# Variants of a nanobody designed against thioredoxin

Target, thioredoxin: MDELEAIRQKKMERLQTMTSGEVLVLDDNNLAETVREHPFVVLDCWAEWCGPCKMVAPVIEELAKEYAGRITFAKLNIDENTGTATKYRISAIPTMLVFRNGEMAGQIIGALPKNHIEQKLQEFM

Starting nanobody, numbered sequentially rather than by an antibody scheme: QLQLVESGGGLVQAGGSMRLSCAASRNIEDNIVGWHRQAPGKQRELVAKIFVGLTKYADSVKGRFTISRDNTKNTVYLQMNSLKVEDTAVYYCAAEDFYGNEDYWGQGTQVTVSS

Predicted structure:
Amino acid sequence: MDELEAIRQKKMERLQTMTSGEVLVLDDNNLAETVREHPFVVLDCWAEWCGPCKMVAPVIEELAKEYAGRITFAKLNIDENTGTATKYRISAIPTMLVFRNGEMAGQIIGALPKNHIEQKLQEFM
Amino acid sequence: QLQLVESGGGLVQAGGSMRLSCAASRNIEDNIVGWHRQAPGKQRELVAKIFVGLTKYADSVKGRFTISRDNTKNTVYLQMNSLKVEDTAVYYCAAEDFYGNEDYWGQGTQVTVSS
Repeated sequence: MDELEAIRQKKMERLQTMTSGEVLVLDDNNLAETVREHPFVVLDCWAEWCGPCKMVAPVIEELAKEYAGRITFAKLNIDENTGTATKYRISAIPTMLVFRNGEMAGQIIGALPKNHIEQKLQEFM
Repeated sequence: QLQLVESGGGLVQAGGSMRLSCAASRNIEDNIVGWHRQAPGKQRELVAKIFVGLTKYADSVKGRFTISRDNTKNTVYLQMNSLKVEDTAVYYCAAEDFYGNEDYWGQGTQVTVSS
């Protein structure tokens, strides 16, 4: 497989990921690349001990399907990924980090219902 | 290439209503589409944006203007109610390429609100 074909294959795989409607599982090693490759990323930061995080998870799954191909939803466990927790100074969970065009645009703190999350996301358009 | 064509502008009395249309040459469901305006001697400003189910409005028009779309016609609308003289401007439709950095602009339509 030559270099051009390998580049095309990777682009096709990225497009499939962006349009799948699944919540991506990210870690300290793949967050930066994901944020660069996806124009609008919402990262659900959670931990096993966090009861309210369990309440927001199904809302994130619903949003991921509804916004497939348009907004990329992902999740990251802060206990397993202390680099990300430190870099973005995450002091409360659940917290959604919002990235636009490779840069952090802000955050949404707390377990919120779908319509409130959407209302806050409008500020990052 | 994406082409945008505005229509619906004209002269209206203060307190009146007007609807602008922005017809796109192809499907724009994946674009952030919005209305901007430029009054004489002022910088172009955002009026409203729509993306999927999300909308955003400038504070000066909130509650008076409504952005909407009809995907079967590849058309975005701006319903303008309770118009004021300060709403007088050339209104431009714009679409942002969500997966790239290209922006597309219409030619603009004049809206004049008389007292």

All structures and binding outcomes here are predicted, not measured.

## F51Y

Under F51Y, the interface is predicted to become weaker. Binder Phe51, in CDR2, rests against target Phe40, Arg70 and Ile71. Tyrosine adds a hydroxyl that may suit this largely nonpolar patch poorly, although the mutant cannot be placed reliably. The starting nanobody remains the parent sequence.

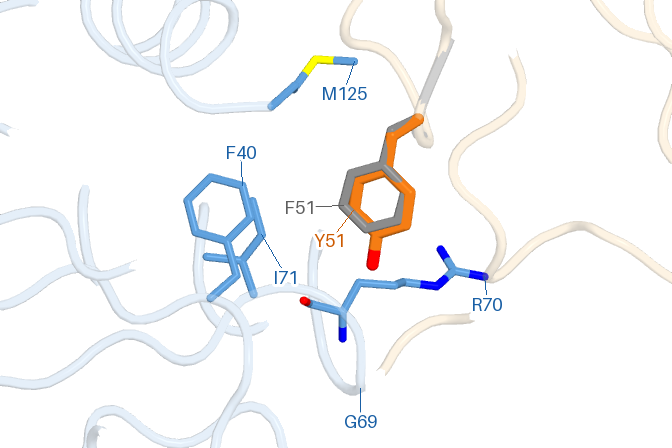
F51Y overlaid on the parent pose near target Phe40, Arg70 and Ile71, with the old side chain gray, the new one orange and target residues blue. These views use one predicted model apiece and draw its polar contacts as dashes; the text goes by what most predictions agree on, which may be fewer bonds.

## F98M

Following F98M, the nanobody is expected to bind more weakly. Binder Phe98, in CDR3, lies against target Pro39, Phe40 and Arg70. Flexible methionine may replace the ring poorly in this background, but no dependable pose is available to check.

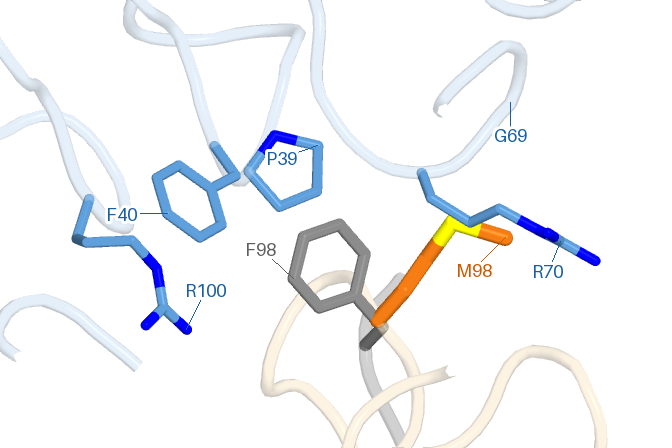
F98M overlaid on the parent pose, with target Pro39, Phe40 and Arg70.

## F51L+F98M

F51L+F98M likely makes a poorer binder than the parent sequence. Both rings that meet target Phe40 and Arg70 are removed, and the binding mode becomes uncertain. F98M is already unfavorable alone, so the contribution of leucine is unclear.

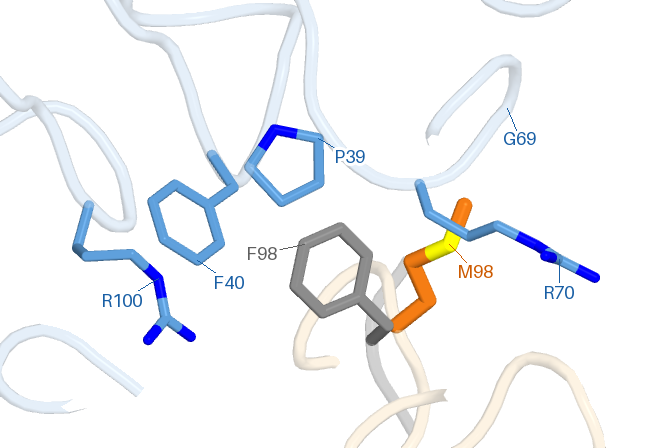
F98M from the double mutant, overlaid on the parent pose beside target Pro39, Phe40 and Arg70.

## E29D+L54M

Under E29D+L54M, the modelled interface weakens. Binder Glu29, in CDR1, forms a salt bridge with target Arg70, while CDR2 Leu54 nestles among target Tyr67, Glu118, Leu121, Gln122 and Met125. Aspartate shortens the reach of the charge and methionine removes a branch; either could matter, and the mutant's placement is uncertain.

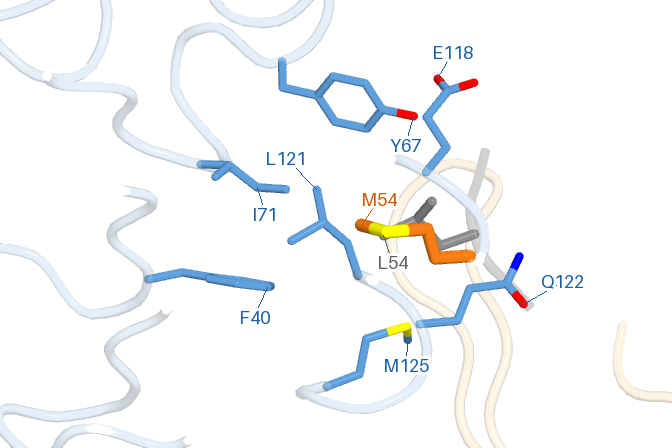
L54M among target Tyr67, Glu118, Leu121, Gln122 and Met125.

## F51L

Following F51L alone, predicted binding is weaker. No reliable complex emerges, but the smaller leucine plausibly covers target Phe40, Arg70 and Ile71 less fully than phenylalanine does.

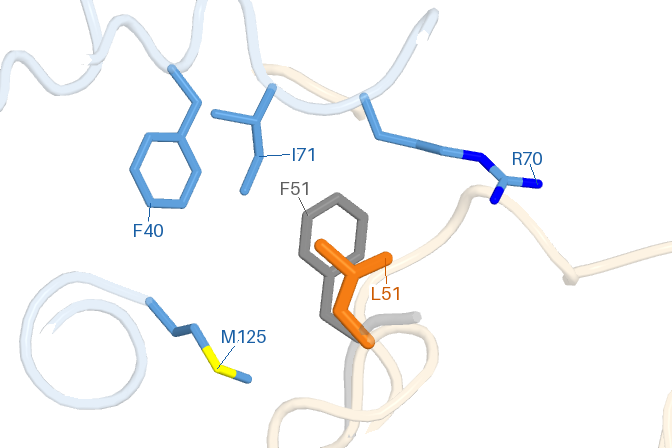
F51L overlaid on the parent pose, with target Phe40, Arg70, Ile71 and Met125.

## L54F

L54F likely gives a poorer binder than the parent sequence. Binder Leu54 fits between target Tyr67 and the helix bearing Leu121 and Gln122. A rigid ring may be too bulky there, though the mutant's pose is too uncertain to show this.

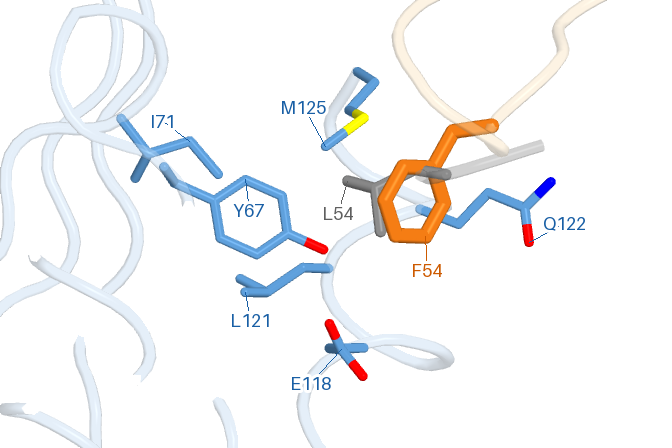
L54F beside target Tyr67, Leu121 and Gln122.

## T55M+K56I

Under T55M+K56I, the interface is expected to weaken. In CDR2, binder Thr55 makes a backbone hydrogen bond to target Gln122, and binder Lys56 only grazes the target's C-terminal residues. The mutant lacks a convincing pose, and these contacts do not explain the decline.

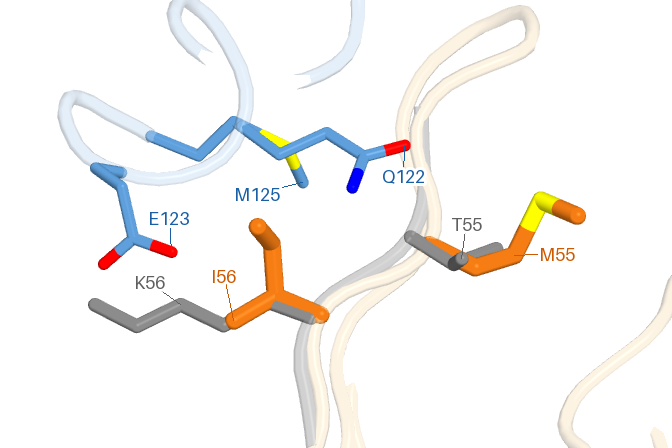
T55M+K56I overlaid on the parent pose near target Gln122, Glu123 and Met125.

## K49V+F51E

Following K49V+F51E, the nanobody is predicted to bind more weakly. Its CDR2 Lys49 only brushes target Met125, whereas its Phe51 covers target Phe40 and Ile71. Burying a carboxylate there would probably be costly, but the replacements are not separated and the pose is unresolved. The parent sequence is still the starting nanobody.

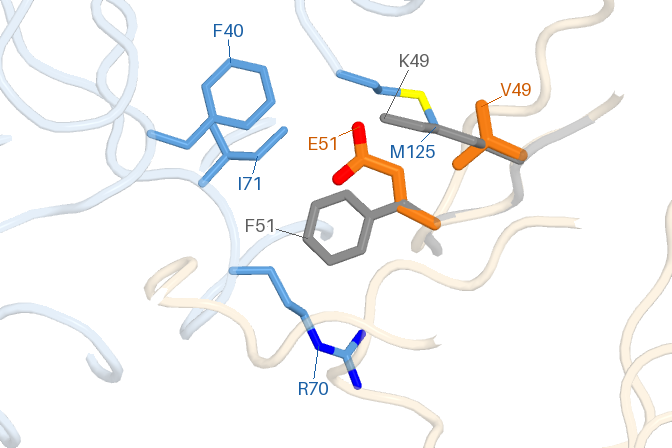
K49V+F51E overlaid on the parent pose, with target Phe40, Arg70, Ile71 and Met125.

## G53K+F98I

G53K+F98I likely makes a far better binder than the parent sequence. In CDR2, binder Gly53 scarcely reaches the target, whereas lysine forms salt bridges with target Glu66 and Glu118, despite the like charge of target Lys114 nearby. Binder Ile98 keeps only target Pro39 of the ring's former partners, and binder Lys49 now lies against target Met125 and hydrogen-bonds to its backbone. The salt bridges offer a plausible explanation, but neither replacement is tested alone. Both are carried forward.

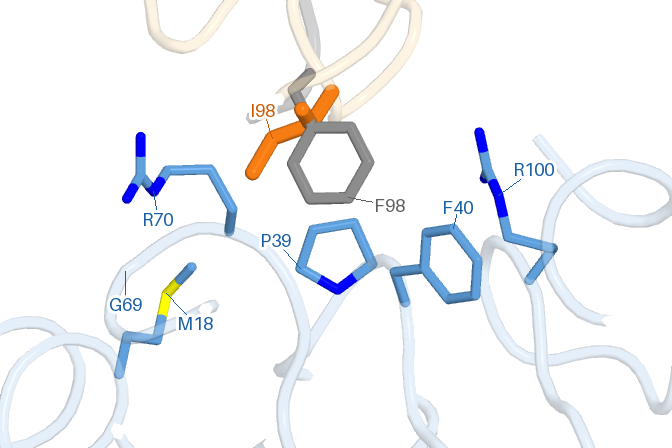
F98I beside target Pro39, Phe40 and Arg70.

## K56R

Under K56R, the predicted interface becomes neither stronger nor weaker. Binder Lys56 skims target Gln122 and Glu123, while arginine hydrogen-bonds to the backbone of the latter. Such a peripheral bond may gain little over bonding to water, and the replacement is not kept.

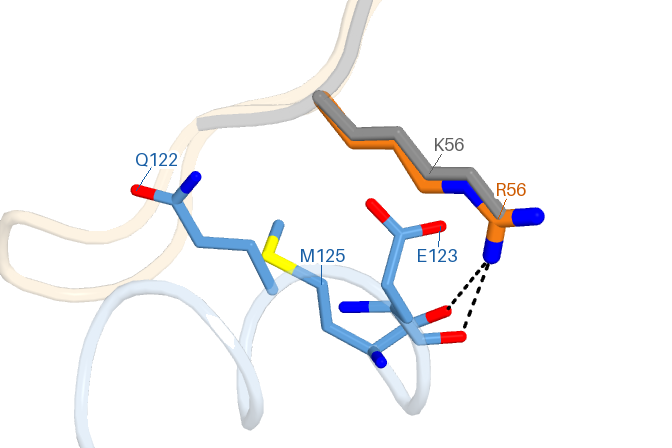
K56R near target Gln122, Glu123 and Met125.

## F51L+I98L

Following F51L+I98L, the nanobody is expected to bind about as strongly as before. Binder Leu51 retains target Phe40, Arg70 and Ile71 but loses Met125, which phenylalanine reaches in this parent. Binder Leu98 trades target Pro39 for Arg70, and binder Leu54 loses target Leu121. These shifts may offset one another; the parent sequence stays unchanged.

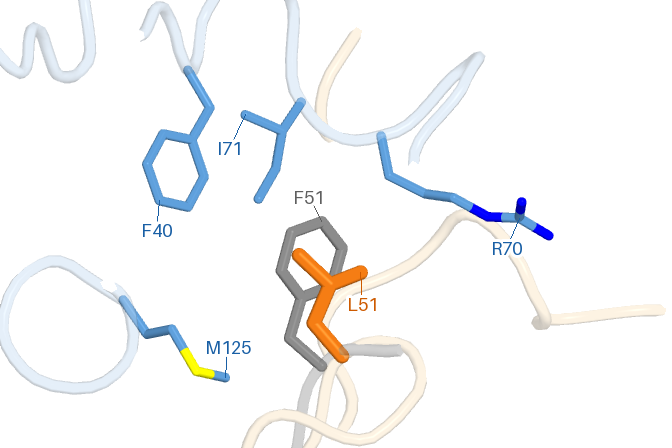
F51L from the double mutant, with target Phe40, Arg70, Ile71 and Met125.

## G100L

G100L likely yields a far better binder than the parent sequence. Binder Gly100, in CDR3, has no stable contact, whereas leucine lies against Arg8 and Met12 on the target's N-terminal helix. Binder Tyr99 shifts from target Met18 to Met12 and Leu15, and binder Glu102 gains a salt bridge with target Arg8. The added nonpolar side chain appears to anchor the loop along this helix, and it joins the parent sequence.

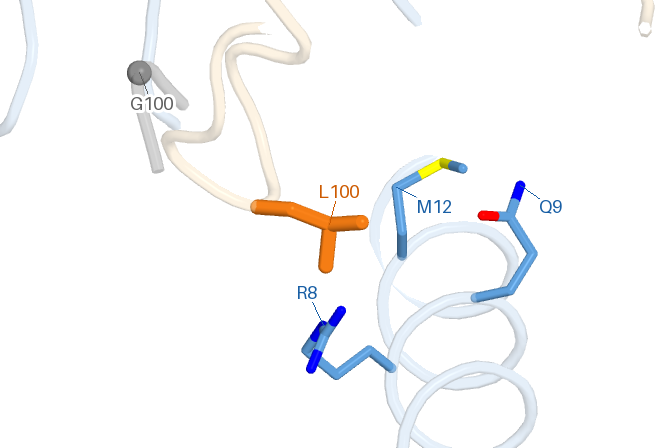
G100L, with the previous binder overlaid on the new pose, beside target Arg8, Gln9 and Met12.

## F51L in the G100L background

Under F51L, the computed interface becomes weaker. Leucine again keeps target Phe40, Arg70 and Ile71 but misses Met125, and binder Ile32 in CDR1 also loses that methionine. Looser packing around the target's C-terminus may be responsible, and the mutant is set aside.

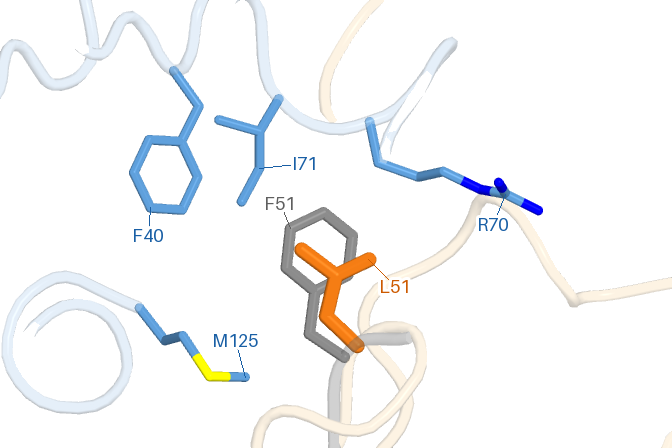
F51L beside target Phe40, Arg70, Ile71 and Met125.

## K53H+E102Y

Following K53H+E102Y, binding is predicted to weaken. Binder His53, shorter than lysine and mostly neutral, loses the salt bridges to target Glu66 and Glu118, while binder Tyr102 gives up the one to target Arg8. Binder Asp30 also parts from target Arg70. Binder Arg26 gains a bridge to target Glu5 but sits against the like-charged target Arg8. The net loss of charge pairing probably matters, though neither replacement can be singled out. Neither is kept.

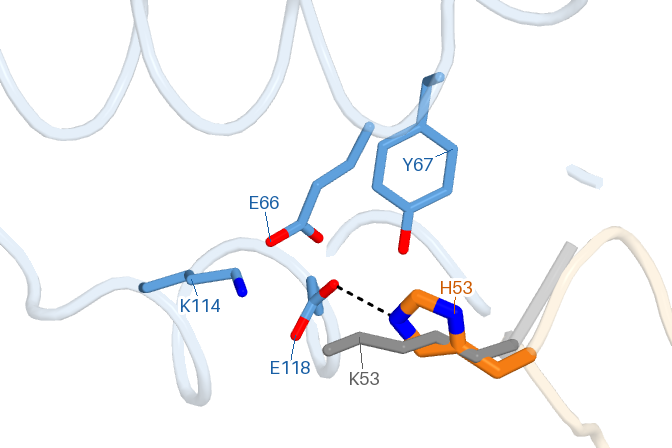
K53H near target Glu66, Tyr67, Lys114 and Glu118.

## L54H

L54H likely makes a far poorer binder than the parent sequence. Binder Leu54 contacts target Tyr67, Glu118, Leu121 and Gln122, whereas the mutant has no trustworthy pose and is dropped. Together with L54F, this suggests that the site prefers a branched aliphatic side chain to a ring.

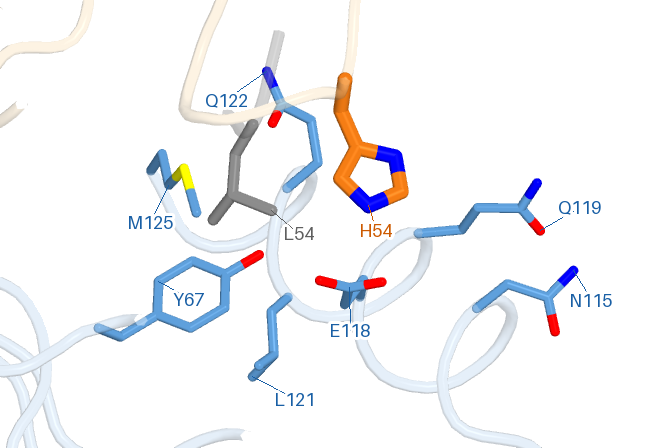
L54H among target Tyr67, Glu118, Leu121 and Gln122.

## F51L+I98M

Under F51L+I98M, the interface is predicted to become stronger. Binder Leu51 again gives up target Met125, but binder Met98 reaches target Pro39, Phe40 and Arg70, where isoleucine meets only the proline. Binder Tyr99 adds target His38, and binder Leu100 exchanges packing against target Arg8 for a backbone hydrogen bond to it and contact with target Gln9.

Because F51L alone is unfavorable in the same parent, I98M makes the difference, at least alongside leucine. Yet the same leucine and methionine pair fares poorly in the starting nanobody, so its benefit probably depends on support from binder Lys53, Leu100 or both. Both replacements are retained.

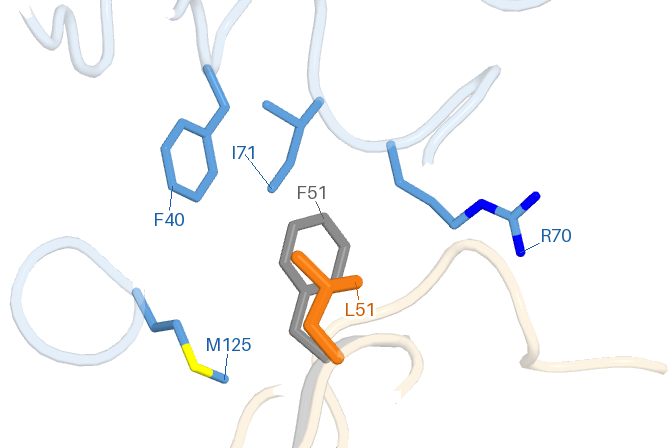
F51L from F51L+I98M, with target Phe40, Arg70, Ile71 and Met125.

## F51L+G53K+F98M+G100L and the target's preferences

The best design of the series carries these four replacements and is predicted to bind far better than the starting nanobody, with a confidently modelled interface.

Final sequence: QLQLVESGGGLVQAGGSMRLSCAASRNIEDNIVGWHRQAPGKQRELVAKILVKLTKYADSVKGRFTISRDNTKNTVYLQMNSLKVEDTAVYYCAAEDMYLNEDYWGQGTQVTVSS

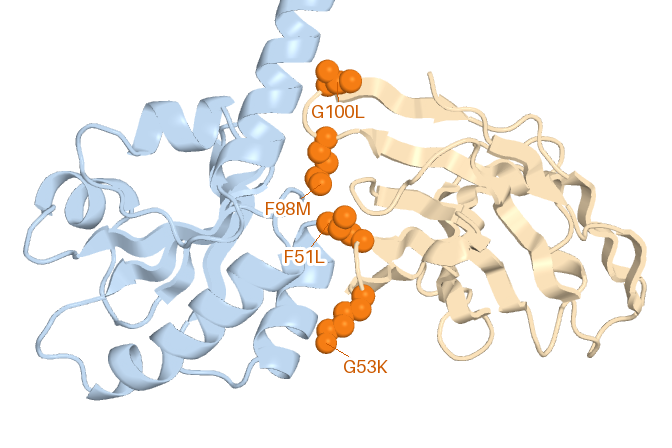
The whole final complex, with the target pale blue, the binder pale orange and side chains that differ from the start as orange spheres.

The predictions favor a nonpolar center, with binder positions 51 and 98 sharing target Phe40 and Arg70, and binder Val52 and Leu54 meeting target Tyr67. Positions 51 and 98 are best chosen together: phenylalanine does better than leucine beside Ile98, while Leu51 with Met98 is favored once Lys53 and Leu100 are present. A hydrophobic side chain at binder position 100, alongside Tyr99, extends the interface onto the target's N-terminal helix.

Around this center, the favored designs pair opposite charges: binder Lys53 with target Glu66 and Glu118, and binder Asp30, Glu96 and Glu102 with target Arg70, Arg100 and Arg8, respectively. Binder Lys49 and Thr55 add hydrogen bonds near the target's C-terminus.

The predictions argue against rings at binder position 54, tyrosine at 51 and, less certainly, a negative charge at 51. They also disfavor removing the charges at 53 and 102 together.